# Mutational analysis of a minibinder against a Paenibacillus PqqD family protein

The target was a PqqD family protein from Paenibacillus darwinianus, possibly a single domain of it. The site lay mainly on its β-strands, with neighboring loops and helical surface, and mixed aromatic and aliphatic side chains with charged ones.

Target sequence: MQAKYVLNIGPASYKMNRKMIDKERQQMSSLSLLSIPAKAAAVRSQSMPPDMILLNLNSGYYYSTNPVGAAVWACCDGLQSVRAIISEVAAAFGVPAEEVQGDILDFLTDMAGEGLLRV

Starting binder, 69 residues: NSEKKRKFGLPRHEIPEDLYENPEPSEEEFEKFKKTIDKKEKLSEKSIKKLFKALIKLLKKIKKEEEEN

Folding the sequences together gives this model.
């Protein structure tokens, strides 16, 4: 007798949750190089090499990110500025900070809009 | 290099115990999970299965945290 179990994978409308998250992003849209982001308390992470998964326990959304995003996330400790995070991540990957600054700012802004960061 | 956003549609308290011990999805579980992923993301089935296993591992850690409280 084959064991049968059902994952209730209810439809997670990206568009519906995007609208709710967009409202939060409007409230948090001005991340700057001087901001000092920290990980939100309700977020959990899991290694999925070479990538990482983040789960927001409050929203039920999860996200995957590449090794650069994982490094940025690791640097969000509530103790260093966005500028410092960009410099540290750029150095870790051996690239000029100018080359990755826009991408890291966009990533941090997106994470803040998803409730993954405290700023 | 934008992050990818998805919602895992299964409430964590409804996940069967044997899946926590061996996070290999059945064909039925895999197909249901695959449907929660936007086709625009163009993920291979290998990547989708890897993602499923990582999510189950994460939910197992969360369940353990809650039992210790």
């Amino acid at each position: 007798m084959q064991a049968k179990y059902v994952l209730n994978i209810g439809p997670a409308s990206y568009k519906m949750n995007r609208k709710m998250i967009d409202k939060e992003r409007q409230q948090m849209s001005s991340l700057s190089l001087l901001s000092i982001p920290a990980k939100a308390a309700a977020v959990r992470s899991q290694s999925m090499p070479p990538d990482m998964i983040l789960l927001n326990l409050n929203s039920g959304y999860y996200y995957s990110t590449n090794p650069v995003g994982a490094a940025v996330w690791a640097c969000c400790d509530g103790l260093q500025s966005v500028r410092a995070i960009i410099s540290e991540v750029a150095a870790a990957f051996g690239v000029p900070a100018e080359e990755v600054q826009g991408d890291i700012l966009d990533f941090l802004t997106d994470m803040a809009g998803e409730g993954l960061l405290r700023v | 290099n934008s992050e990818k956003k998805r919602k895992f549609g299964l409430p964590r308290h409804e996940i069967p115990e044997d899946l926590y011990e061996n996070p290999e999805p059945s064909e039925e579980e895999f197909e249901k999970f695959k449907k929660t992923i936007d086709k625009k993301e163009k993920l291979s089935e290998k990547s989708i299965k890897k993602l499923f296993k990582a999510l189950i591992k994460l939910l197992k850690k969360i369940k353990k945290e809650e039992e210790e409280n």

All structures and outcomes below were computed, and none was measured in an experiment.

In the starting model, the binder's fourth helix lay across the target's Arg44, Gln46, Met48, Ile53, Leu55 and Tyr62. Its first helix met the target's Tyr61, Tyr62, Tyr63 and Glu114. Each variant was made from, and compared with, the best design so far, initially the starting binder. All mutations were in the binder.

## 1. Positions 5, 55 and 57

Modeling suggested that, upon mutation of lysine 5 to glutamine, leucine 55 to glutamate and lysine 57 to leucine, the binder lost much of its affinity. No reliable complex emerged. Binder Lys5 had formed a salt bridge with target Glu114, and binder Leu55 had rested against target Ile53 and Tyr62. Losing the charge pair or placing a carboxylate on a nonpolar patch could each have been costly.

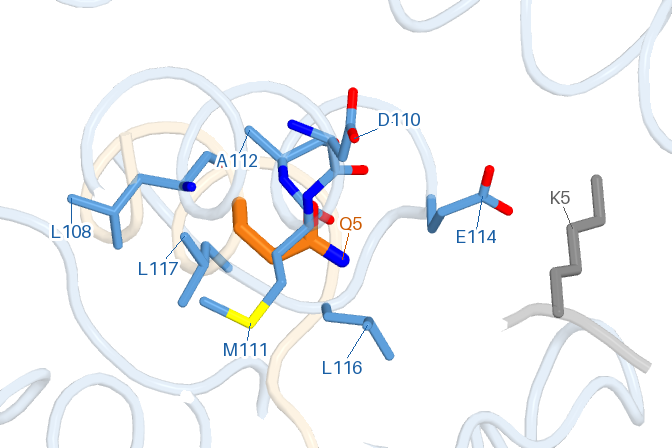
Lysine 5 to glutamine, overlaid on the earlier pose, with the old side chain gray, the new one orange and target residues, including Asp110, Met111 and Glu114, blue. Each close-up shows one of several predicted models, with close polar atoms joined by dashes; only those that persist from model to model count as bonds in the text.

## 2. Positions 29, 37 and 55

Changing glutamate 29 to arginine, isoleucine 37 to phenylalanine and leucine 55 to threonine was predicted to destabilize the complex severely. The variant could not be placed with confidence. Of the replaced residues, only Leu55 had been firmly engaged, so a smaller, more polar side chain beside target Ile53 and Tyr62 was a plausible, though not isolated, cause.

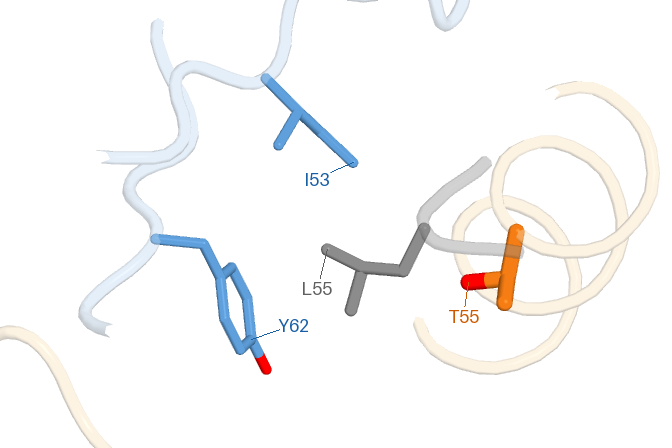
Leucine 55 to threonine, overlaid on the earlier pose, with target Ile53 and Tyr62.

## 3. Position 62

Isoleucine 62 to valine left the binder about as potent at binding as before, according to the model. The pose shifted: the binder's residue 62 exchanged target Arg44 for target Leu57, and binder Leu58 gained contact with target Ile53. The new nonpolar contacts may have offset the lost one. The mutation was not kept.

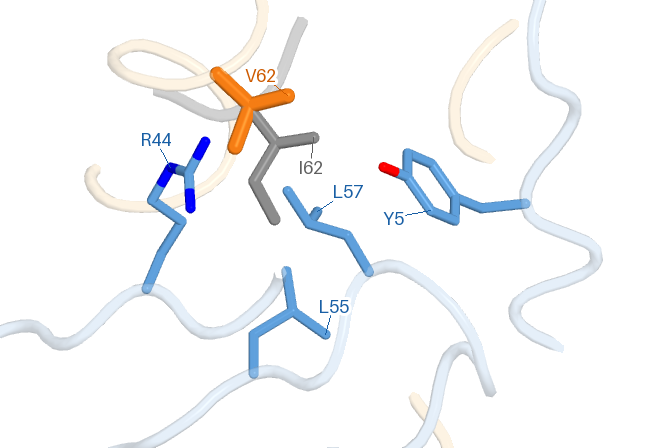
Isoleucine 62 to valine, with target Arg44, Leu55 and Leu57.

## 4. Position 58

Predicted binding after leucine 58 to lysine was much weaker, and no dependable pose was found. Binder Leu58, in the fourth helix, had been nestled against target Arg44, Ser45, Gln46 and Leu55. Lysine probably fitted this surface less well than branched leucine, and would also have brought a positive charge near the arginine.

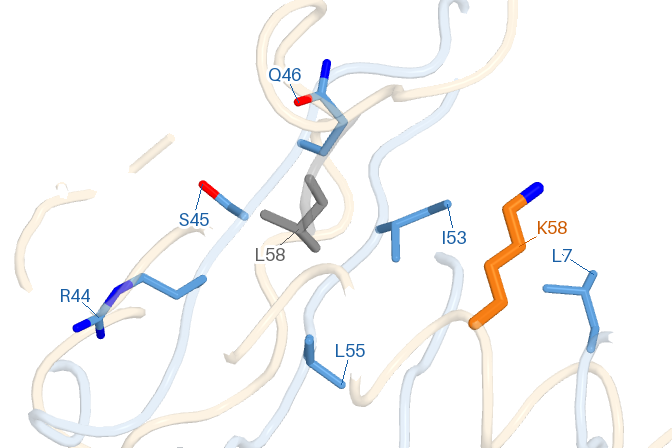
Leucine 58 to lysine, overlaid on the earlier pose, with target Arg44, Ser45, Gln46 and Leu55.

## 5. Positions 51, 57 and 62

Together, leucine 51 to valine, lysine 57 to arginine and isoleucine 62 to methionine sharply lowered the computed affinity. The binder's placement became uncertain. Its Leu51 had covered target Met48, Ile53 and Tyr62, a patch that valine might not have filled, but the other mutations also altered contacting residues of the same helix.

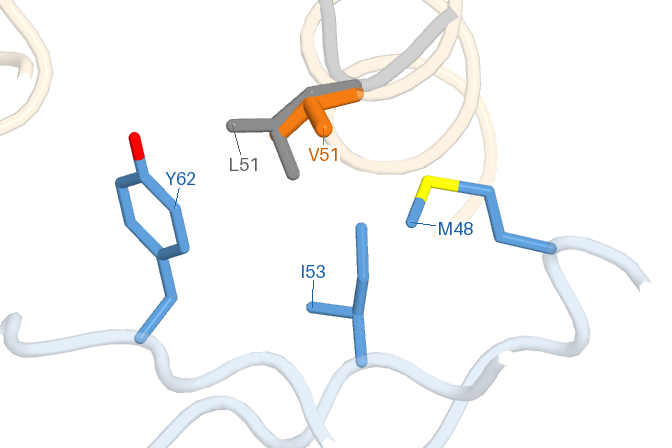
Leucine 51 to valine, overlaid on the earlier pose, with target Met48, Ile53 and Tyr62.

## 6. Positions 14, 32 and 65

Modeling suggested that, with glutamate 14 to arginine, lysine 32 to asparagine and glutamate 65 to arginine, the binder roughly retained its affinity. It adopted a different pose. Binder residue 14, previously unengaged, now hydrogen-bonded to the backbone of target Ser59 and lay against target Tyr61. Binder residue 65 traded its salt bridge with target Arg44 for an approach of like charges. Gain and loss may have canceled, and the starting binder remained the best design so far.

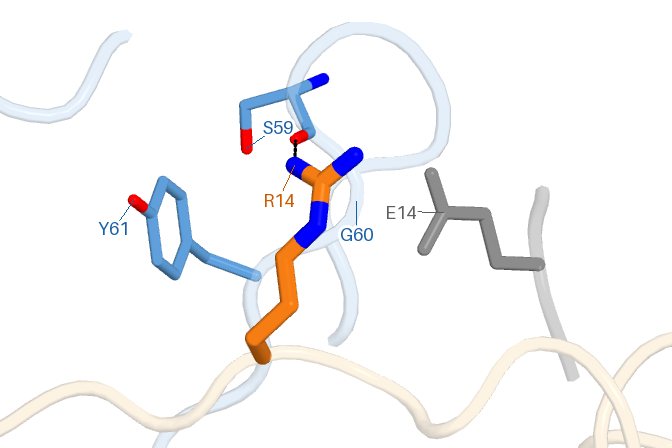
Glutamate 14 to arginine, with the old binder overlaid on the new pose, beside target Ser59, Gly60 and Tyr61.

## 7. Position 61

Lysine 61 to tryptophan greatly destabilized the modeled complex, leaving no credible pose. Binder Lys61 had hydrogen-bonded to target Gln46 and the backbone of target Ser45. A rigid indole probably could not reproduce the bonds made by a long, flexible amine.

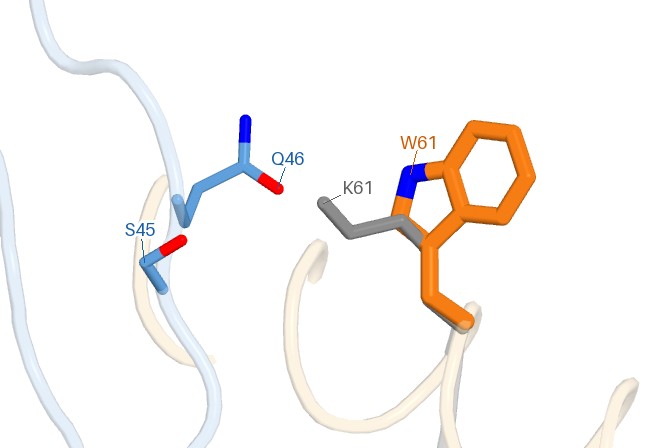
Lysine 61 to tryptophan, overlaid on the earlier pose, with target Ser45 and Gln46.

## 8. Positions 9, 14 and 33

Glycine 9 to asparagine, glutamate 14 to methionine and phenylalanine 33 to threonine rendered the binder far less potent in predicted binding. No pose was well supported. The earlier contacts did not explain this, since only binder Phe33 had even grazed the target, at Tyr62. An effect on the binder's own fold was possible.

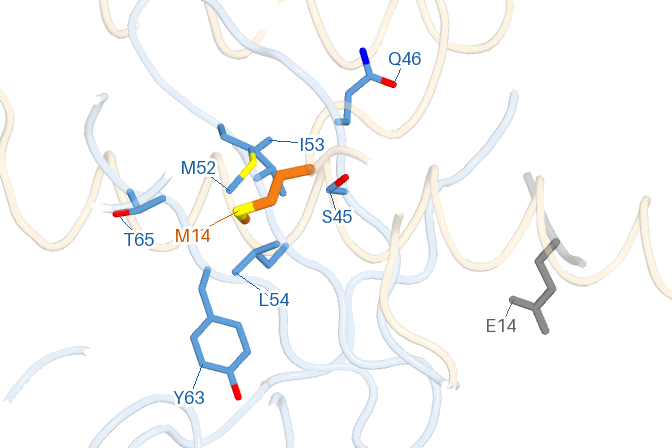
Glutamate 14 to methionine, overlaid on the earlier pose, with target Ile53, Leu54 and Tyr63.

## 9. Position 15

Predicted binding after isoleucine 15 to leucine was much stronger. Binder Ile15, in a loop, had made no stable contact. In a different pose, the leucine settled against target Leu55 and Tyr62 and formed a main-chain hydrogen bond with target Gly60.

The adjoining binder strand was engaged too: its His13 paired with the backbone of target Tyr62, and its Arg12 formed a salt bridge with target Glu114. Moving the side-chain branch away from the backbone may have let this segment fit along the target's strand. This variant became the best design so far.

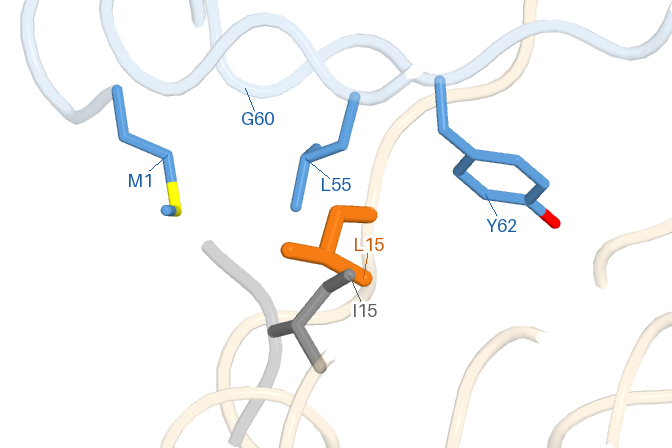
Isoleucine 15 to leucine, with the old binder overlaid on the new pose, beside target Leu55, Gly60 and Tyr62.

## 10. Positions 10, 20 and 58

Combining leucine 10 to alanine, tyrosine 20 to isoleucine and leucine 58 to glutamate lowered the expected affinity steeply. The complex was no longer reliably modeled. Binder Leu58 had contacted target Arg44, Gln46, Ile53 and Leu55, whereas the other replaced residues had made little or no contact. If position 58 was responsible, a charge complementary to the arginine could not replace nonpolar packing.

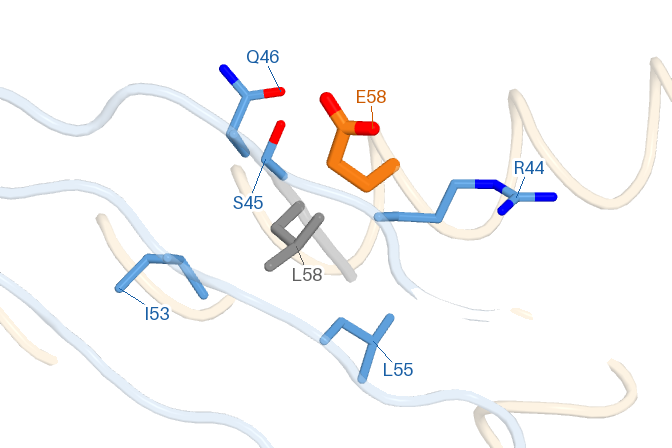
Leucine 58 to glutamate, with target Arg44, Gln46, Ile53 and Leu55.

## 11. Positions 6, 12 and 51

Modeling suggested that, upon mutation of arginine 6 to lysine, arginine 12 to lysine and leucine 51 to proline, affinity fell drastically. No trustworthy pose remained. Proline could have distorted the fourth helix where binder Leu51 met target Met48 and Tyr62. Lysine at 12 kept the charge, but lacked the flat guanidinium of an arginine that had lain against target Tyr61 and Tyr63.

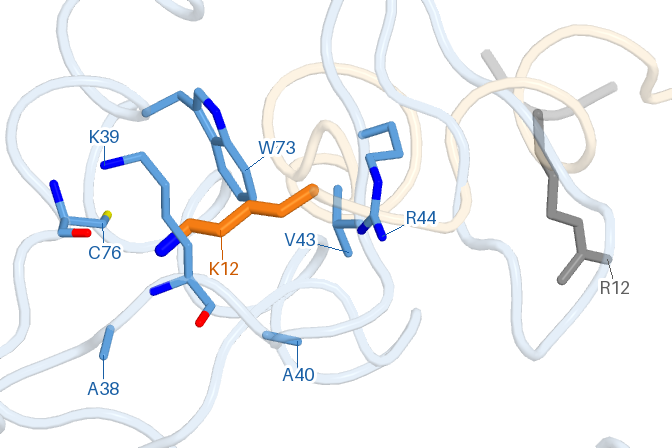
Arginine 12 to lysine, overlaid on the earlier pose, with target Val43, Arg44 and Trp73.

## 12. Positions 54, 57 and 58

Alanine 54 to leucine, lysine 57 to phenylalanine and leucine 58 to tyrosine were predicted to destabilize the complex heavily. The binder had no well-defined position. Its Ala54 had sat against target Met48 and its Lys57 against target Gln46. Enlarging both along with residue 58 may have crowded the helix off the target.

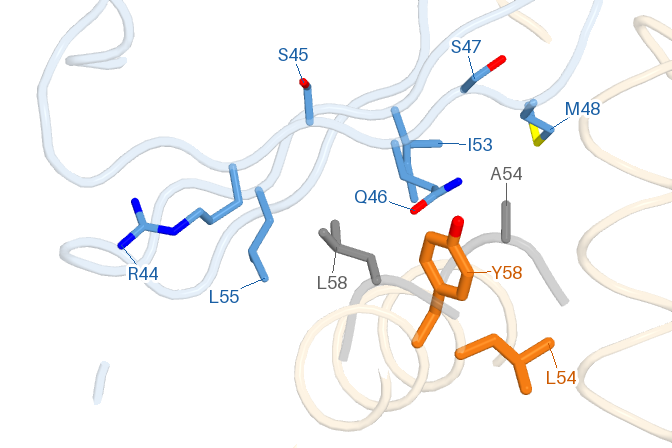
Leucine 58 to tyrosine and alanine 54 to leucine, overlaid on the earlier pose, with target Gln46, Met48, Ile53 and Leu55.

## 13. Positions 10, 13 and 58

Leucine 10 to tyrosine, histidine 13 to tryptophan and leucine 58 to histidine made the binder far less potent in modeled binding. Its pose was unresolved. Binder Leu58 was again lost, and tryptophan may have been too bulky where binder His13 had lain against target Tyr62. These effects could not be separated.

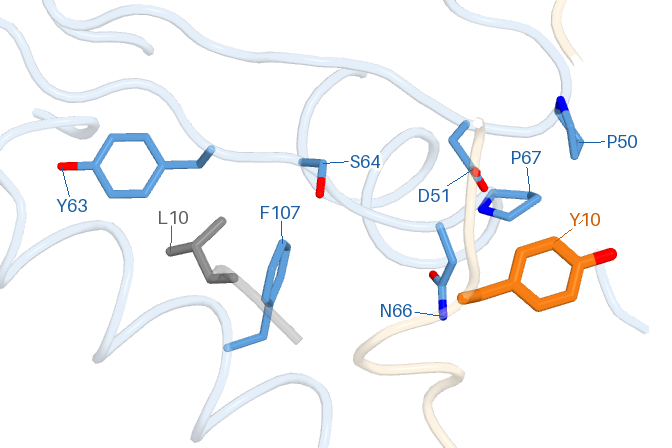
Leucine 10 to tyrosine, overlaid on the earlier pose, with target Tyr63, Ser64 and Phe107.

## 14. Positions 7, 13 and 50

After lysine 7 to asparagine, histidine 13 to aspartate and lysine 50 to tyrosine, computed binding was much weaker, without a convincing pose. Aspartate, which tends to disfavor strands, may have disturbed the pairing with target Tyr62. Binder Lys50 had also lain along target Met48 and hydrogen-bonded to the backbone of target Pro49.

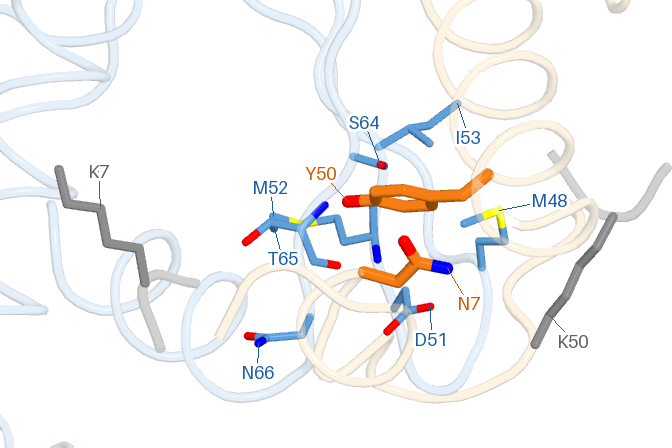
Lysine 50 to tyrosine and lysine 7 to asparagine, overlaid on the earlier pose, with target Met48, Ile53 and Ser64.

## 15. Positions 50, 57 and 61

Changing lysine 50 to phenylalanine, lysine 57 to tyrosine and lysine 61 to serine greatly lowered the predicted affinity. No arrangement was modeled with confidence. These binder lysines had lined target Gln46, Met48 and Pro49. Phenylalanine could not donate the side-chain hydrogen bond to Pro49, and serine was probably too short to reach Gln46.

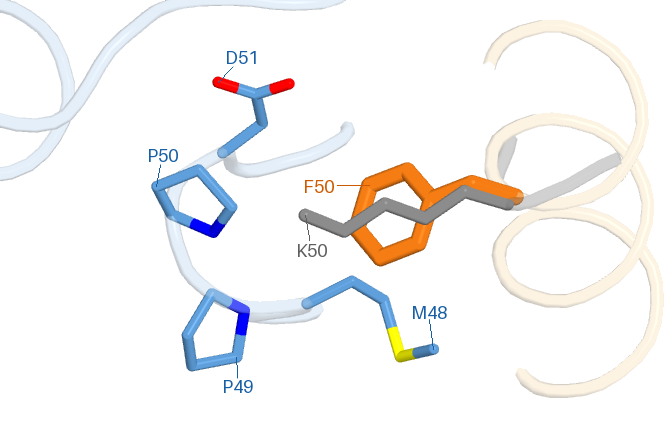
Lysine 50 to phenylalanine, with target Met48, Pro49, Pro50 and Asp51.

## 16. Positions 6, 7 and 58

Modeling suggested that, with arginine 6 to asparagine, lysine 7 to arginine and leucine 58 to serine, the binder lost much of its affinity. It lacked a reliable pose. Binder Arg6 had only brushed target Asp103 and binder Lys7 had been unengaged, so the loss of packing at position 58 was the likeliest explanation.

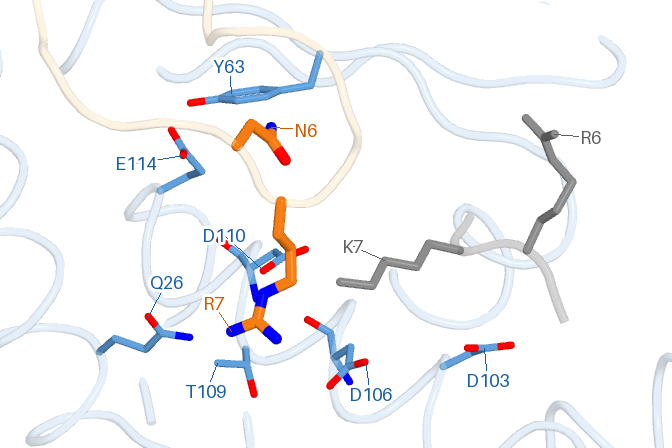
Lysine 7 to arginine and arginine 6 to asparagine, overlaid on the earlier pose, with target Asp103, Asp106 and Asp110.

## 17. Positions 1, 10 and 51

Asparagine 1 to histidine, leucine 10 to methionine and leucine 51 to phenylalanine strongly destabilized the predicted complex. In a shifted pose, binder Met10 reached target Tyr63, Phe107, Met111 and Glu114, while binder Phe51 added target Ile53 and Ser64 to its partners. Binder Ile62 gained target Leu57, but binder Leu55 lost target Ile53. The larger ring may have displaced the helix, though the contacts, mostly gains, did not account for so large a decline.

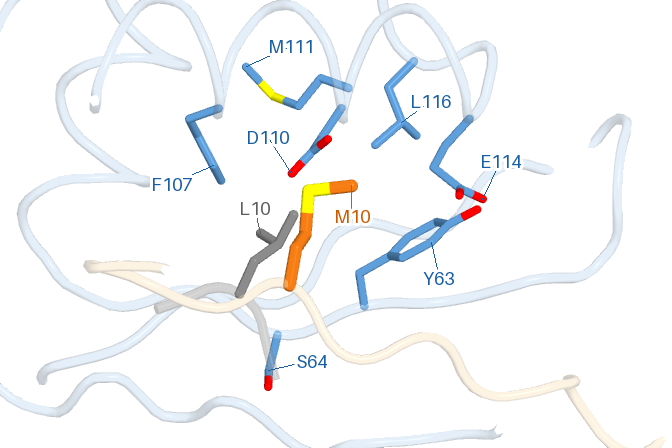
Leucine 10 to methionine, with target Tyr63, Phe107, Met111 and Glu114.

## 18. Positions 8, 11 and 14

Phenylalanine 8 to lysine, proline 11 to threonine and glutamate 14 to proline rendered the binder more potent in predicted binding. The pose shifted, and binder Thr11 formed a main-chain hydrogen bond with target Ser64, which the proline had not. Binder residue 8 left target Phe107 and only skimmed target Asn66, while binder Pro14 preserved contact with target Tyr61.

Nearby, the backbone of binder Gly9 bonded to target Thr65, and binder Leu10 gained target Leu116. Threonine favors strands and has the backbone NH that proline lacks, so it may have extended the pairing, although no mutation was tested alone. All three were carried forward in the best design so far.

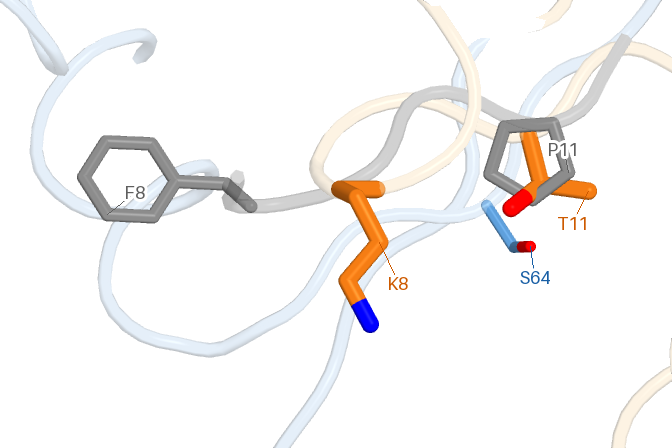
Phenylalanine 8 to lysine and proline 11 to threonine, with the old binder overlaid on the new pose, beside target Ser64.

## 19. Position 62

Predicted binding after isoleucine 62 to glutamate was weaker. The binder's residue 62 replaced its packing against target Arg44 with a salt bridge to it. Because valine had been tolerated earlier, nonpolar contact seemed more useful here than another charge pair, perhaps because binder Glu65 already paired with that arginine. The mutation was not kept.

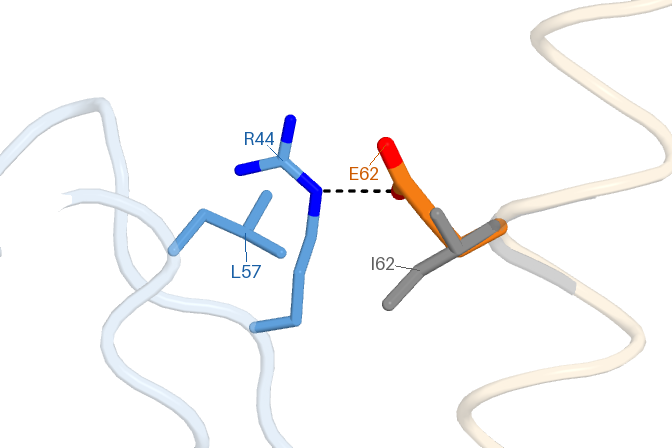
Isoleucine 62 to glutamate, with the old binder overlaid on the new pose, beside target Arg44 and Leu57.

## The best design and the target's preferences

Variant 18 was the best overall, with a confidently modeled interface and much stronger predicted binding than the start. It carried phenylalanine 8 to lysine, proline 11 to threonine, glutamate 14 to proline and isoleucine 15 to leucine.

Final binder: NSEKKRKKGLTRHPLPEDLYENPEPSEEEFEKFKKTIDKKEKLSEKSIKKLFKALIKLLKKIKKEEEEN

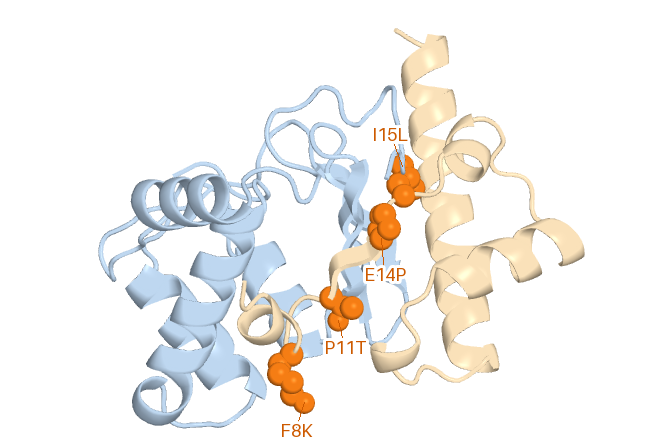
The final complex, with the target pale blue, the binder pale orange and side chains differing from the start as orange spheres.

The predictions favored a binder strand that paired with the target's backbone at Gly60, Tyr62 and Ser64, through binder Leu15, His13 and Thr11. Leucine was clearly preferred to isoleucine at 15, against target Leu55 and Tyr62. In the final model, binder Leu10 filled a largely nonpolar patch of target Tyr63, Phe107, Met111 and Leu116, and binder Arg12 combined contact with target Tyr61 and Tyr63 with a salt bridge to target Glu114.

On the fourth helix, the predictions favored leucines at 51, 55 and 58 and a small residue at 54, covering target Met48, Ile53, Leu55 and Tyr62. Binder lysines at 50 and 61 supplied hydrogen bonds at the margins, and a branched nonpolar residue suited position 62. Single mutations argued against lysine at 58, tryptophan at 61 and glutamate at 62. Combined mutations suggested, less directly, avoiding polar or aromatic replacements for the helix leucines and proline within that helix.